# Mutating a nanobody against a Bacillaceae DUF1934 domain-containing protein

Target, a DUF1934 domain-containing protein (possibly one domain of it): MTVETRTSIPVKIHLKTTIDHGEEAETYELTLFGEYYQKEQAAFLKYEELLQEGSIQTVVKVKEQEALILRSGSIKMRLAFDLENEKAGSYEGEYGTLLLTTKTKSLENRKNDSGRLSGKFILKYDLKMQGSIVGTYEMVLEYKEVSE

Starting nanobody (VHH): QVQLVESGGGSVQAGGSLRLSCAASGQTASLFAMGWFRQAPGKEREGVAALNTHLGGKYYADSVKGRFTVSLDNAKNTVYLQMNSLKPEDTALYYCAATGGVDVTPLDPGDMDYWGQGTQVTVSA

The site combined a largely hydrophobic strand surface, including target Tyr91, Leu98, Leu100, Leu127, Met129 and Tyr137, with polar residues such as His21, Glu26 and Glu94. The starting nanobody met that surface through Phe32 in CDR1, His54 and Leu55 in CDR2, and Val102 in CDR3, while its Lys58 formed salt bridges to target Glu24 and Glu26.

All structures and binding outcomes here were predicted from a modeled interface, not measured. Numbering is sequential along each chain and follows no antibody scheme.

## Trial 1: p.Leu55Phe

Binder Leu55 lay against target Tyr91, Leu100 and Leu127, with a backbone hydrogen bond to Tyr137. Phenylalanine came out behind in the prediction, so the starting sequence remained the working design. The variant could not be placed reliably. The ring may have fitted poorly with the loop as it then stood.

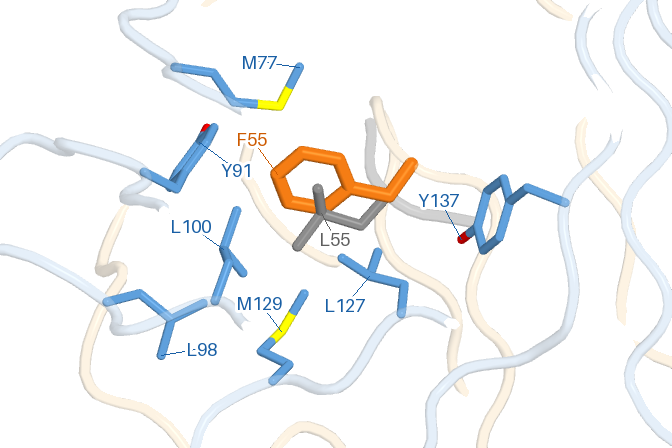
Binder p.Leu55Phe, with the old side chain gray, the new one orange, and target residues including Tyr91, Leu100 and Leu127 blue. Only one of the repeated predictions is pictured each time, with dashes for its possible hydrogen bonds; the text goes by what most predictions agree on, which may be fewer bonds.

## Trial 2: p.Asn52Leu

Asn52 in CDR2 only grazed target Met129 and Val134. Leucine was predicted to stabilize the complex and was carried forward. It made the same light contacts, which left the gain unexplained, although a nonpolar side chain plausibly suited those neighbors better than an amide.

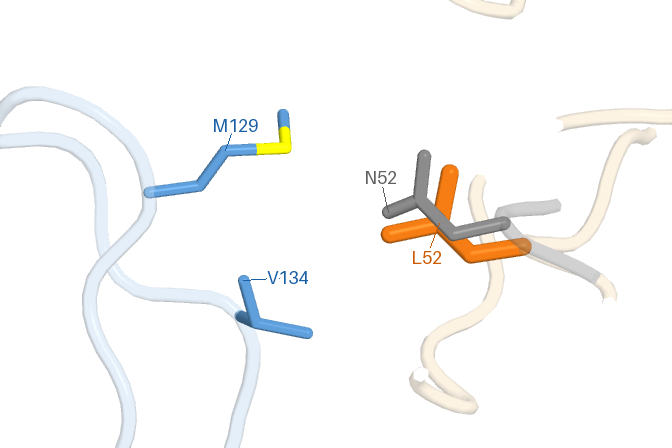
Binder p.Asn52Leu beside target Met129 and Val134.

## Trial 3: p.Gly56Val

In the working design, CDR2 Gly56 brushed target Ile19 and Tyr137. The valine variant was expected to be a far weaker binder and was dropped. No dependable binding arrangement emerged. The loop may have needed glycine's small size, or backbone angles that a β-branched residue adopts poorly.

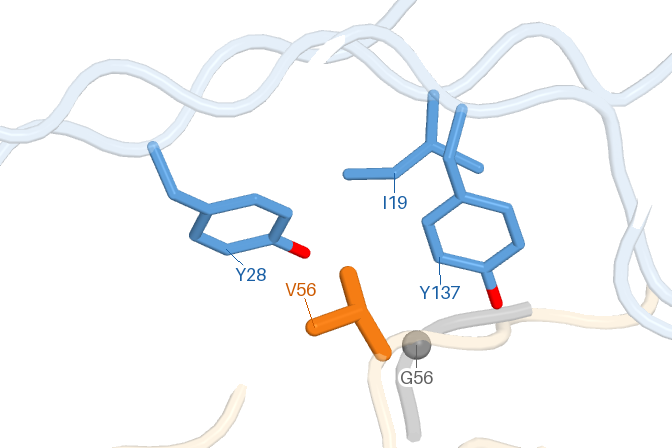
Binder p.Gly56Val with target Ile19, Tyr28 and Tyr137.

## Trial 4: p.Leu55Trp

Binder Leu55 now rested on target Tyr91 and Leu100 and kept its backbone bond to Tyr137. Tryptophan fell far behind in the prediction, and leucine stayed. The variant's placement was uncertain, but the fused rings were perhaps too bulky for this hydrophobic patch.

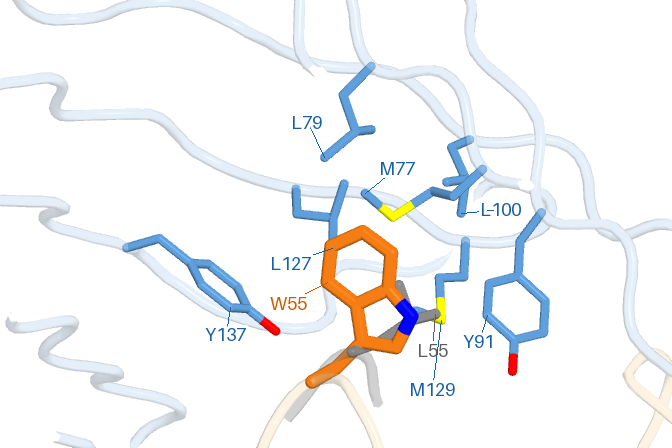
Binder p.Leu55Trp among target Met77, Leu79, Tyr91 and Leu100.

## Trial 5: p.Gly26Thr + p.Leu52Gly + p.Gly56Ser + p.Tyr59Leu

These binder residues made only glancing contacts: CDR1 Gly26 with target Glu53, CDR2 Leu52 and Tyr59 with target Met129 and Val134, and Gly56 with target Ile19 and Tyr137. The set was predicted to destabilize the complex greatly and was rejected. It gave no trustworthy geometry. Removing the helpful Leu52 and adding a side chain at 56 were both possible causes, but neither was isolated.

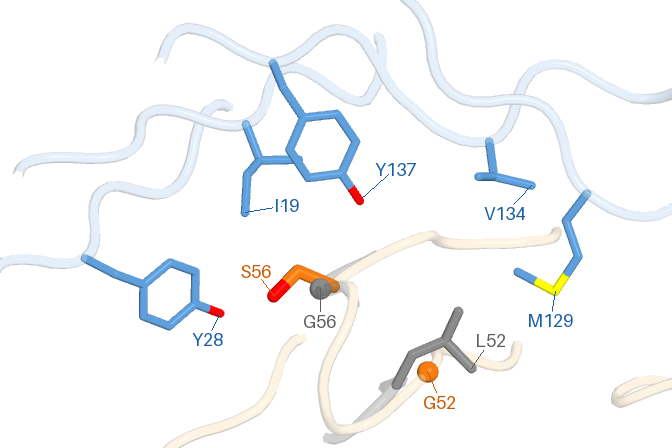
Binder p.Gly56Ser and p.Leu52Gly with target Ile19, Tyr28, Met129, Val134 and Tyr137.

## Trial 6: p.Gly26Thr + p.Leu31Val + p.Leu55Glu + p.Gly100Asn

In CDR1, Gly26 skimmed target Glu53 and Leu31 skimmed target Tyr91. Binder Leu55 engaged target Tyr91, Leu100 and Tyr137, while CDR3 Gly100 shared a backbone-to-backbone hydrogen bond with target Glu94. The prediction put this combination far behind, and it was discarded. The complex could not be modeled with confidence. Burying a carboxylate at 55 would probably be costly, though the other mutations may have contributed.

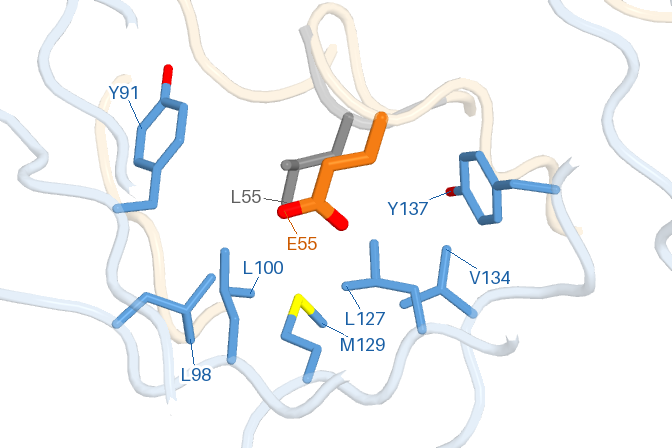
Binder p.Leu55Glu, laid onto the earlier design's pose, with target Tyr91, Leu98, Leu100 and Leu127.

## Trial 7: p.Phe32Val + p.Gly56Ile + p.Gly57Asn + p.Lys58Thr

Binder Phe32 leaned on target Tyr91, Leu98 and Met129. Between them, the CDR2 glycines lightly touched target Ile19, His21, Val134 and Tyr137, and binder Lys58 met target His21 and formed a salt bridge with Glu26. A far weaker binder was expected, so the working design stood. No clear binding mode remained. The set removed a ring and a positive charge while probably stiffening CDR2, and those costs could not be separated.

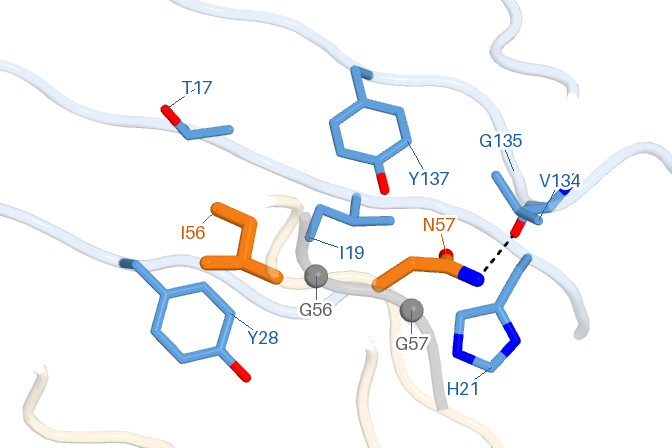
Binder p.Gly57Asn and p.Gly56Ile near target Ile19, His21, Tyr28, Val134 and Tyr137.

## Trial 8: p.Asp103Ile

Asp103 in CDR3 had just a marginal contact with target Gln130. Isoleucine was predicted to destabilize the complex severely and was not kept. Its binding geometry was unresolved, and so faint a contact did not explain the loss. Aspartate may have supported the loop's shape or favored a solvent-facing position.

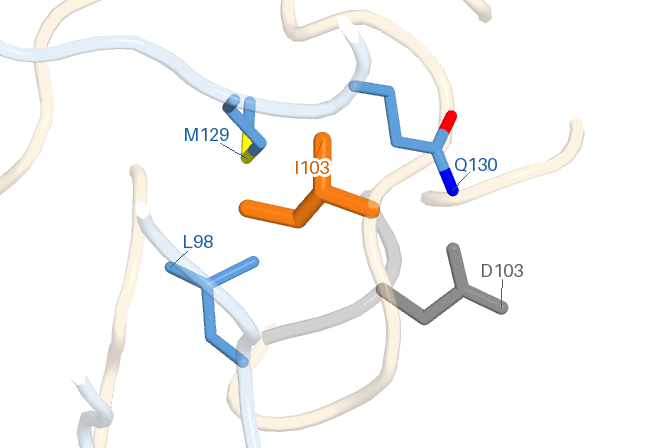
Binder p.Asp103Ile with target Leu98, Met129 and Gln130.

## Trial 9: p.Gly100Tyr

Binder Gly100 held target Glu94 through a hydrogen bond between their backbones. Tyrosine came out ahead in the prediction and entered the working design. In place of that bond, it lay against target Glu94 and Tyr95, while binder Leu52 settled onto target Met129. The ring likely covered loop surface that glycine could not reach.

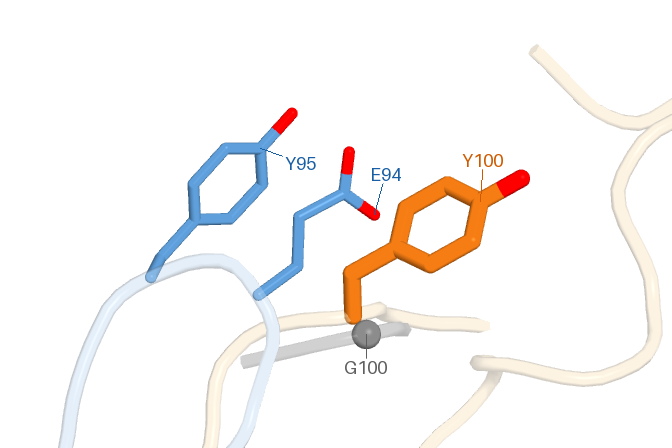
Binder p.Gly100Tyr beside target Glu94 and Tyr95.

## Trial 10: p.Gly57Leu

Gly57 in CDR2 sat at the edge of contact with target His21, Val134 and Tyr137. With leucine, the nanobody was expected to be a far stronger binder, and the mutation was kept.

Leu57 pressed against target His21 and Val134, probably filling unused space. Hydrogen bonds appeared from binder Gln27 to target Glu94 and from the binder's Gly56 backbone to target Tyr28. Meanwhile, binder Leu52, Leu55 and Lys58 lost their packing with target Met129, Leu100 and His21, respectively, suggesting a wider adjustment of the interface.

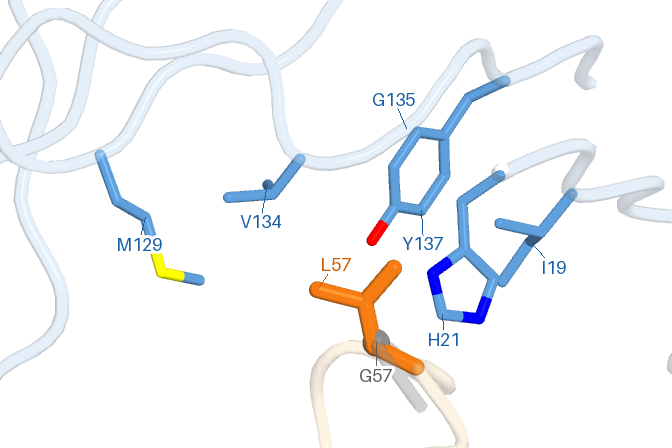
Binder p.Gly57Leu with target His21, Val134 and Tyr137.

## Trial 11: p.Phe32Tyr

By now, binder Phe32 contacted target Tyr91 and Leu98. Tyrosine finished about level in the prediction, and phenylalanine was retained. The partners were unchanged, suggesting that the ring did the work and the hydroxyl added little.

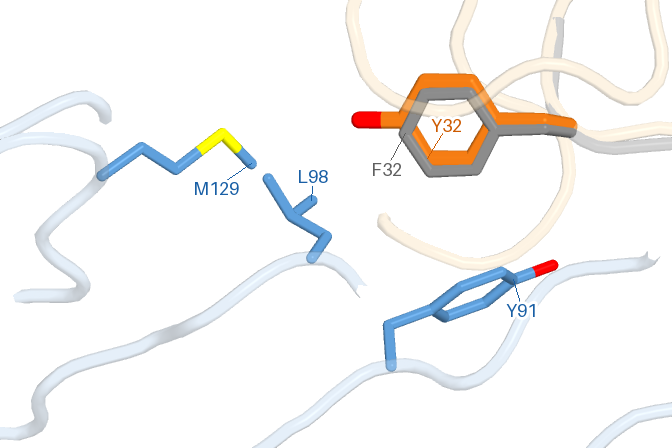
Binder p.Phe32Tyr with target Tyr91, Leu98 and Met129.

## Trial 12: p.His54Phe

His54 in CDR2 nestled against target Ile75 and Tyr91. Phenylalanine was predicted to destabilize the complex and was set aside. It kept both partners and added target Ile56, but binder Gln27 lost its hydrogen bond to target Glu94. The extra hydrophobic contact may have come at the expense of fit elsewhere.

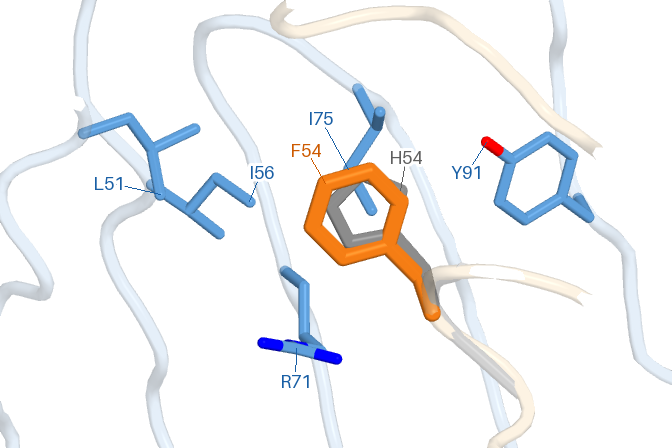
Binder p.His54Phe near target Ile56, Ile75 and Tyr91.

## Trial 13: p.Tyr100Asp

Binder Tyr100 covered target Glu94 and Tyr95. Aspartate came out behind in the prediction, so tyrosine stayed. Asp100 still touched Glu94 but lost Tyr95, and the neighboring negative charges probably repelled each other. Binder Gln27 and Ser30 also lost hydrogen bonds to Glu94, and binder Val102 lost its packing with target Gly96.

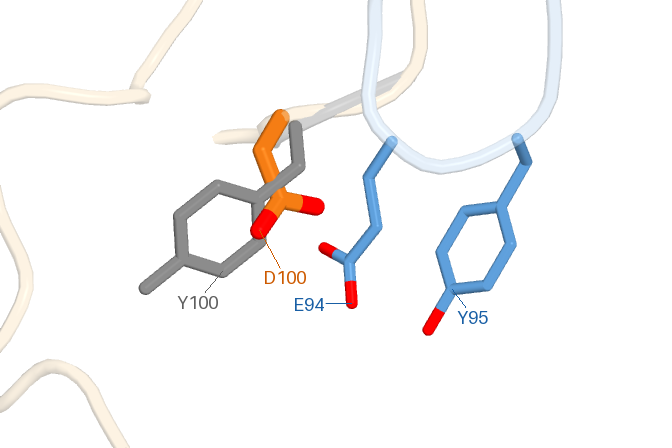
Binder p.Tyr100Asp beside target Glu94 and Tyr95.

## Trial 14: p.Thr53Val + p.Leu55Phe + p.Val104Gln + p.Asp111Ser

CDR2 Thr53 and CDR3 Val104 and Asp111 had no consistent target partners, and binder Leu55 retained only its backbone bond to target Tyr137. Together, the mutations were predicted to stabilize the complex, and all were carried forward.

Phe55 kept that bond and nestled among target Met77, Tyr91, Leu98, Leu100, Leu127 and Met129. Binder Gln104 and Leu52 both met target Met129, and binder Tyr59 reached target His21. Val53 and Ser111 made no lasting contact.

Filling the hydrophobic patch was a plausible reason, but phenylalanine alone had lost in trial 1. Its fit may have depended on the accompanying mutations or on earlier ones such as Leu57, so no single mutation could take the credit.

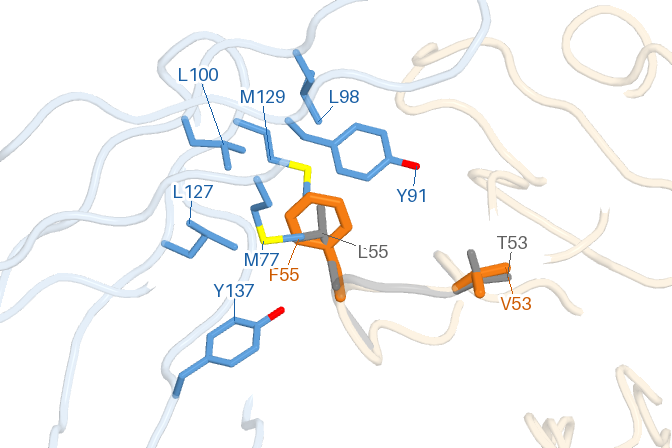
Binder p.Leu55Phe and p.Thr53Val with target Met77, Tyr91, Leu98, Leu100, Leu127 and Met129.

## Trial 15: p.Gln104Asp

Binder Gln104 lay along target Met129. The aspartate variant was expected to be a much weaker binder and was dropped. Asp104 merely brushed target Gln130, and binder Tyr59 lost its contact with target His21. A shorter, charged side chain was probably a poor cover for methionine.

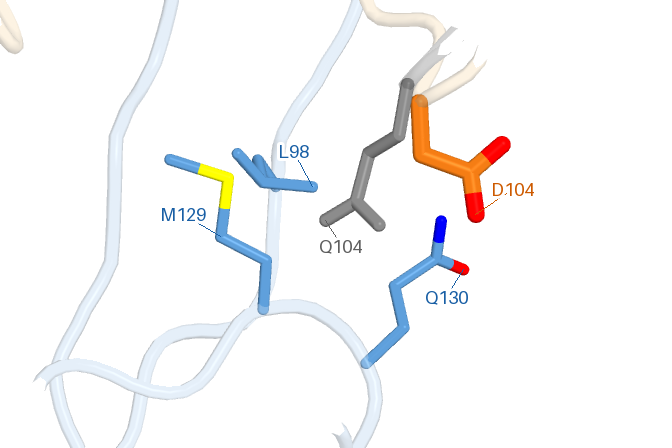
Binder p.Gln104Asp with target Leu98, Met129 and Gln130.

## Trial 16: p.Phe32Val

The ring of binder Phe32 spanned target Tyr91 and Leu98. Valine landed far behind in the prediction and was rejected. It reached only Tyr91. Binder Val102 also lost target Tyr91 and Leu98, and binder Gln104 lost target Met129, suggesting that the ring had helped position CDR3.

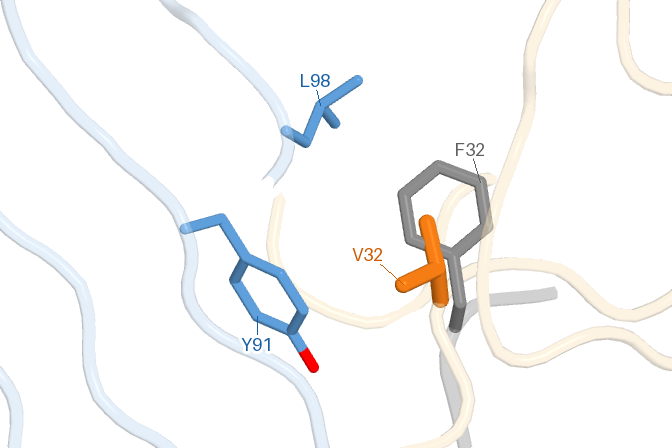
Binder p.Phe32Val beside target Tyr91 and Leu98.

## Trial 17: p.Tyr100Ser

Binder Tyr100 still rested against target Glu94 and Tyr95. Serine was predicted to destabilize the complex, leaving the working design unchanged. It touched both residues and even hydrogen-bonded to Glu94, but that bond apparently could not replace the ring's broader surface.

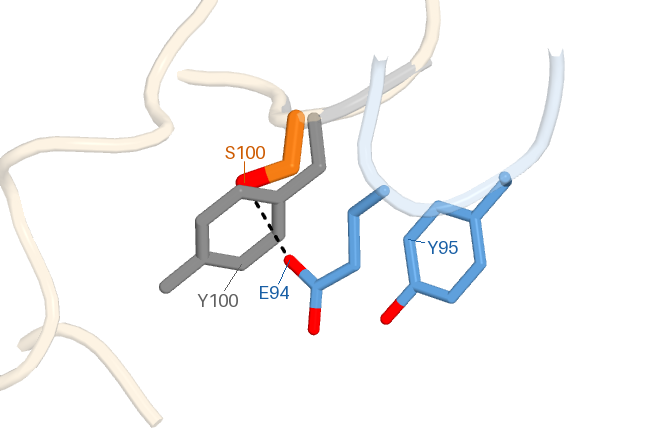
Binder p.Tyr100Ser with target Glu94 and Tyr95.

## Trial 18: p.Phe32Leu

Leucine replaced binder Phe32, whose target partners were Tyr91 and Leu98. The variant came out behind in the prediction and was not adopted. Leu32 kept only Tyr91, which binder Val102 lost. A new backbone hydrogen bond from binder Ser30 to target Tyr91 and a contact between binder Asp113 and target Tyr95 did not compensate. Leucine probably replaced more of the ring's bulk than valine had, but lacked its flat face.

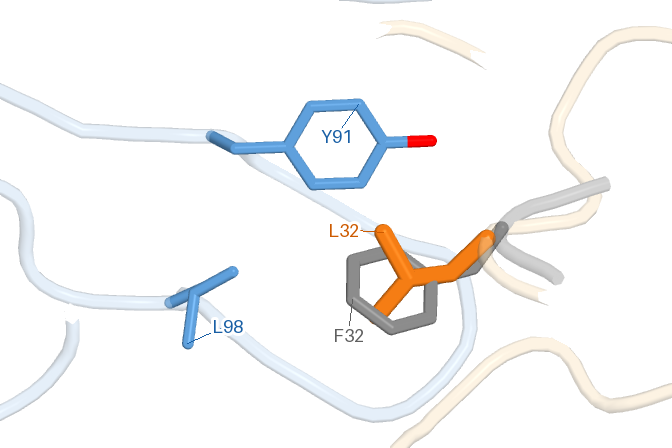
Binder p.Phe32Leu beside target Tyr91 and Leu98.

## The final design

The best design overall came from trial 14: QVQLVESGGGSVQAGGSLRLSCAASGQTASLFAMGWFRQAPGKEREGVAALLVHFGLKYYADSVKGRFTVSLDNAKNTVYLQMNSLKPEDTALYYCAATYGVDQTPLDPGSMDYWGQGTQVTVSA

It carried p.Asn52Leu + p.Thr53Val + p.Leu55Phe + p.Gly57Leu + p.Gly100Tyr + p.Val104Gln + p.Asp111Ser. Its interface was modeled confidently, and it was expected to be a far stronger binder than the start.

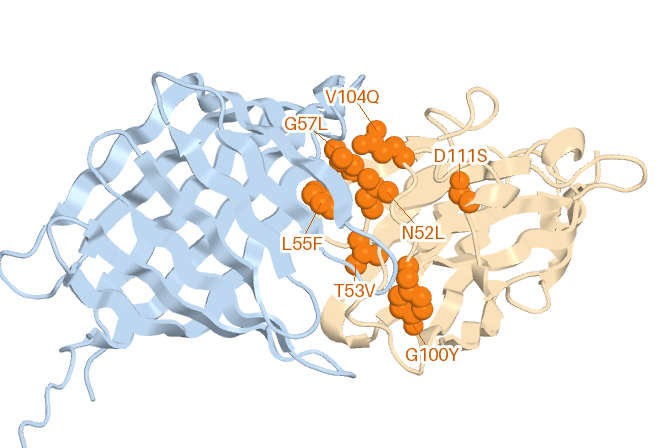
The final complex, with the target pale blue, the binder pale orange and the side chains that differ from the start as orange spheres.

## What this target wants from a binder

The predictions favored hydrophobic coverage of the target's strands around Tyr91, Leu98, Met129 and Val134. On the binder, that meant an aromatic ring at 32, leucines at 52 and 57, and Val102 alongside. Position 55 suited a hydrophobic residue, with phenylalanine favored only in the later combination. Binder Tyr100 covered target Glu94 and Tyr95, while His54 and Gln104 each beat the replacement tried.

Polar contacts completed the modeled interface: binder Gln27 with target Glu94, binder Lys58 with target Glu26, and framework Asn77 with target Gln52. None was tested alone.

The predictions disfavored smaller aliphatic residues at binder position 32, tryptophan at 55, aspartate at 100 or 104, serine at 100 and isoleucine at 103. Every variant that replaced Gly56 fell far behind, although only valine was tested by itself, so the predictions favored leaving that glycine in place.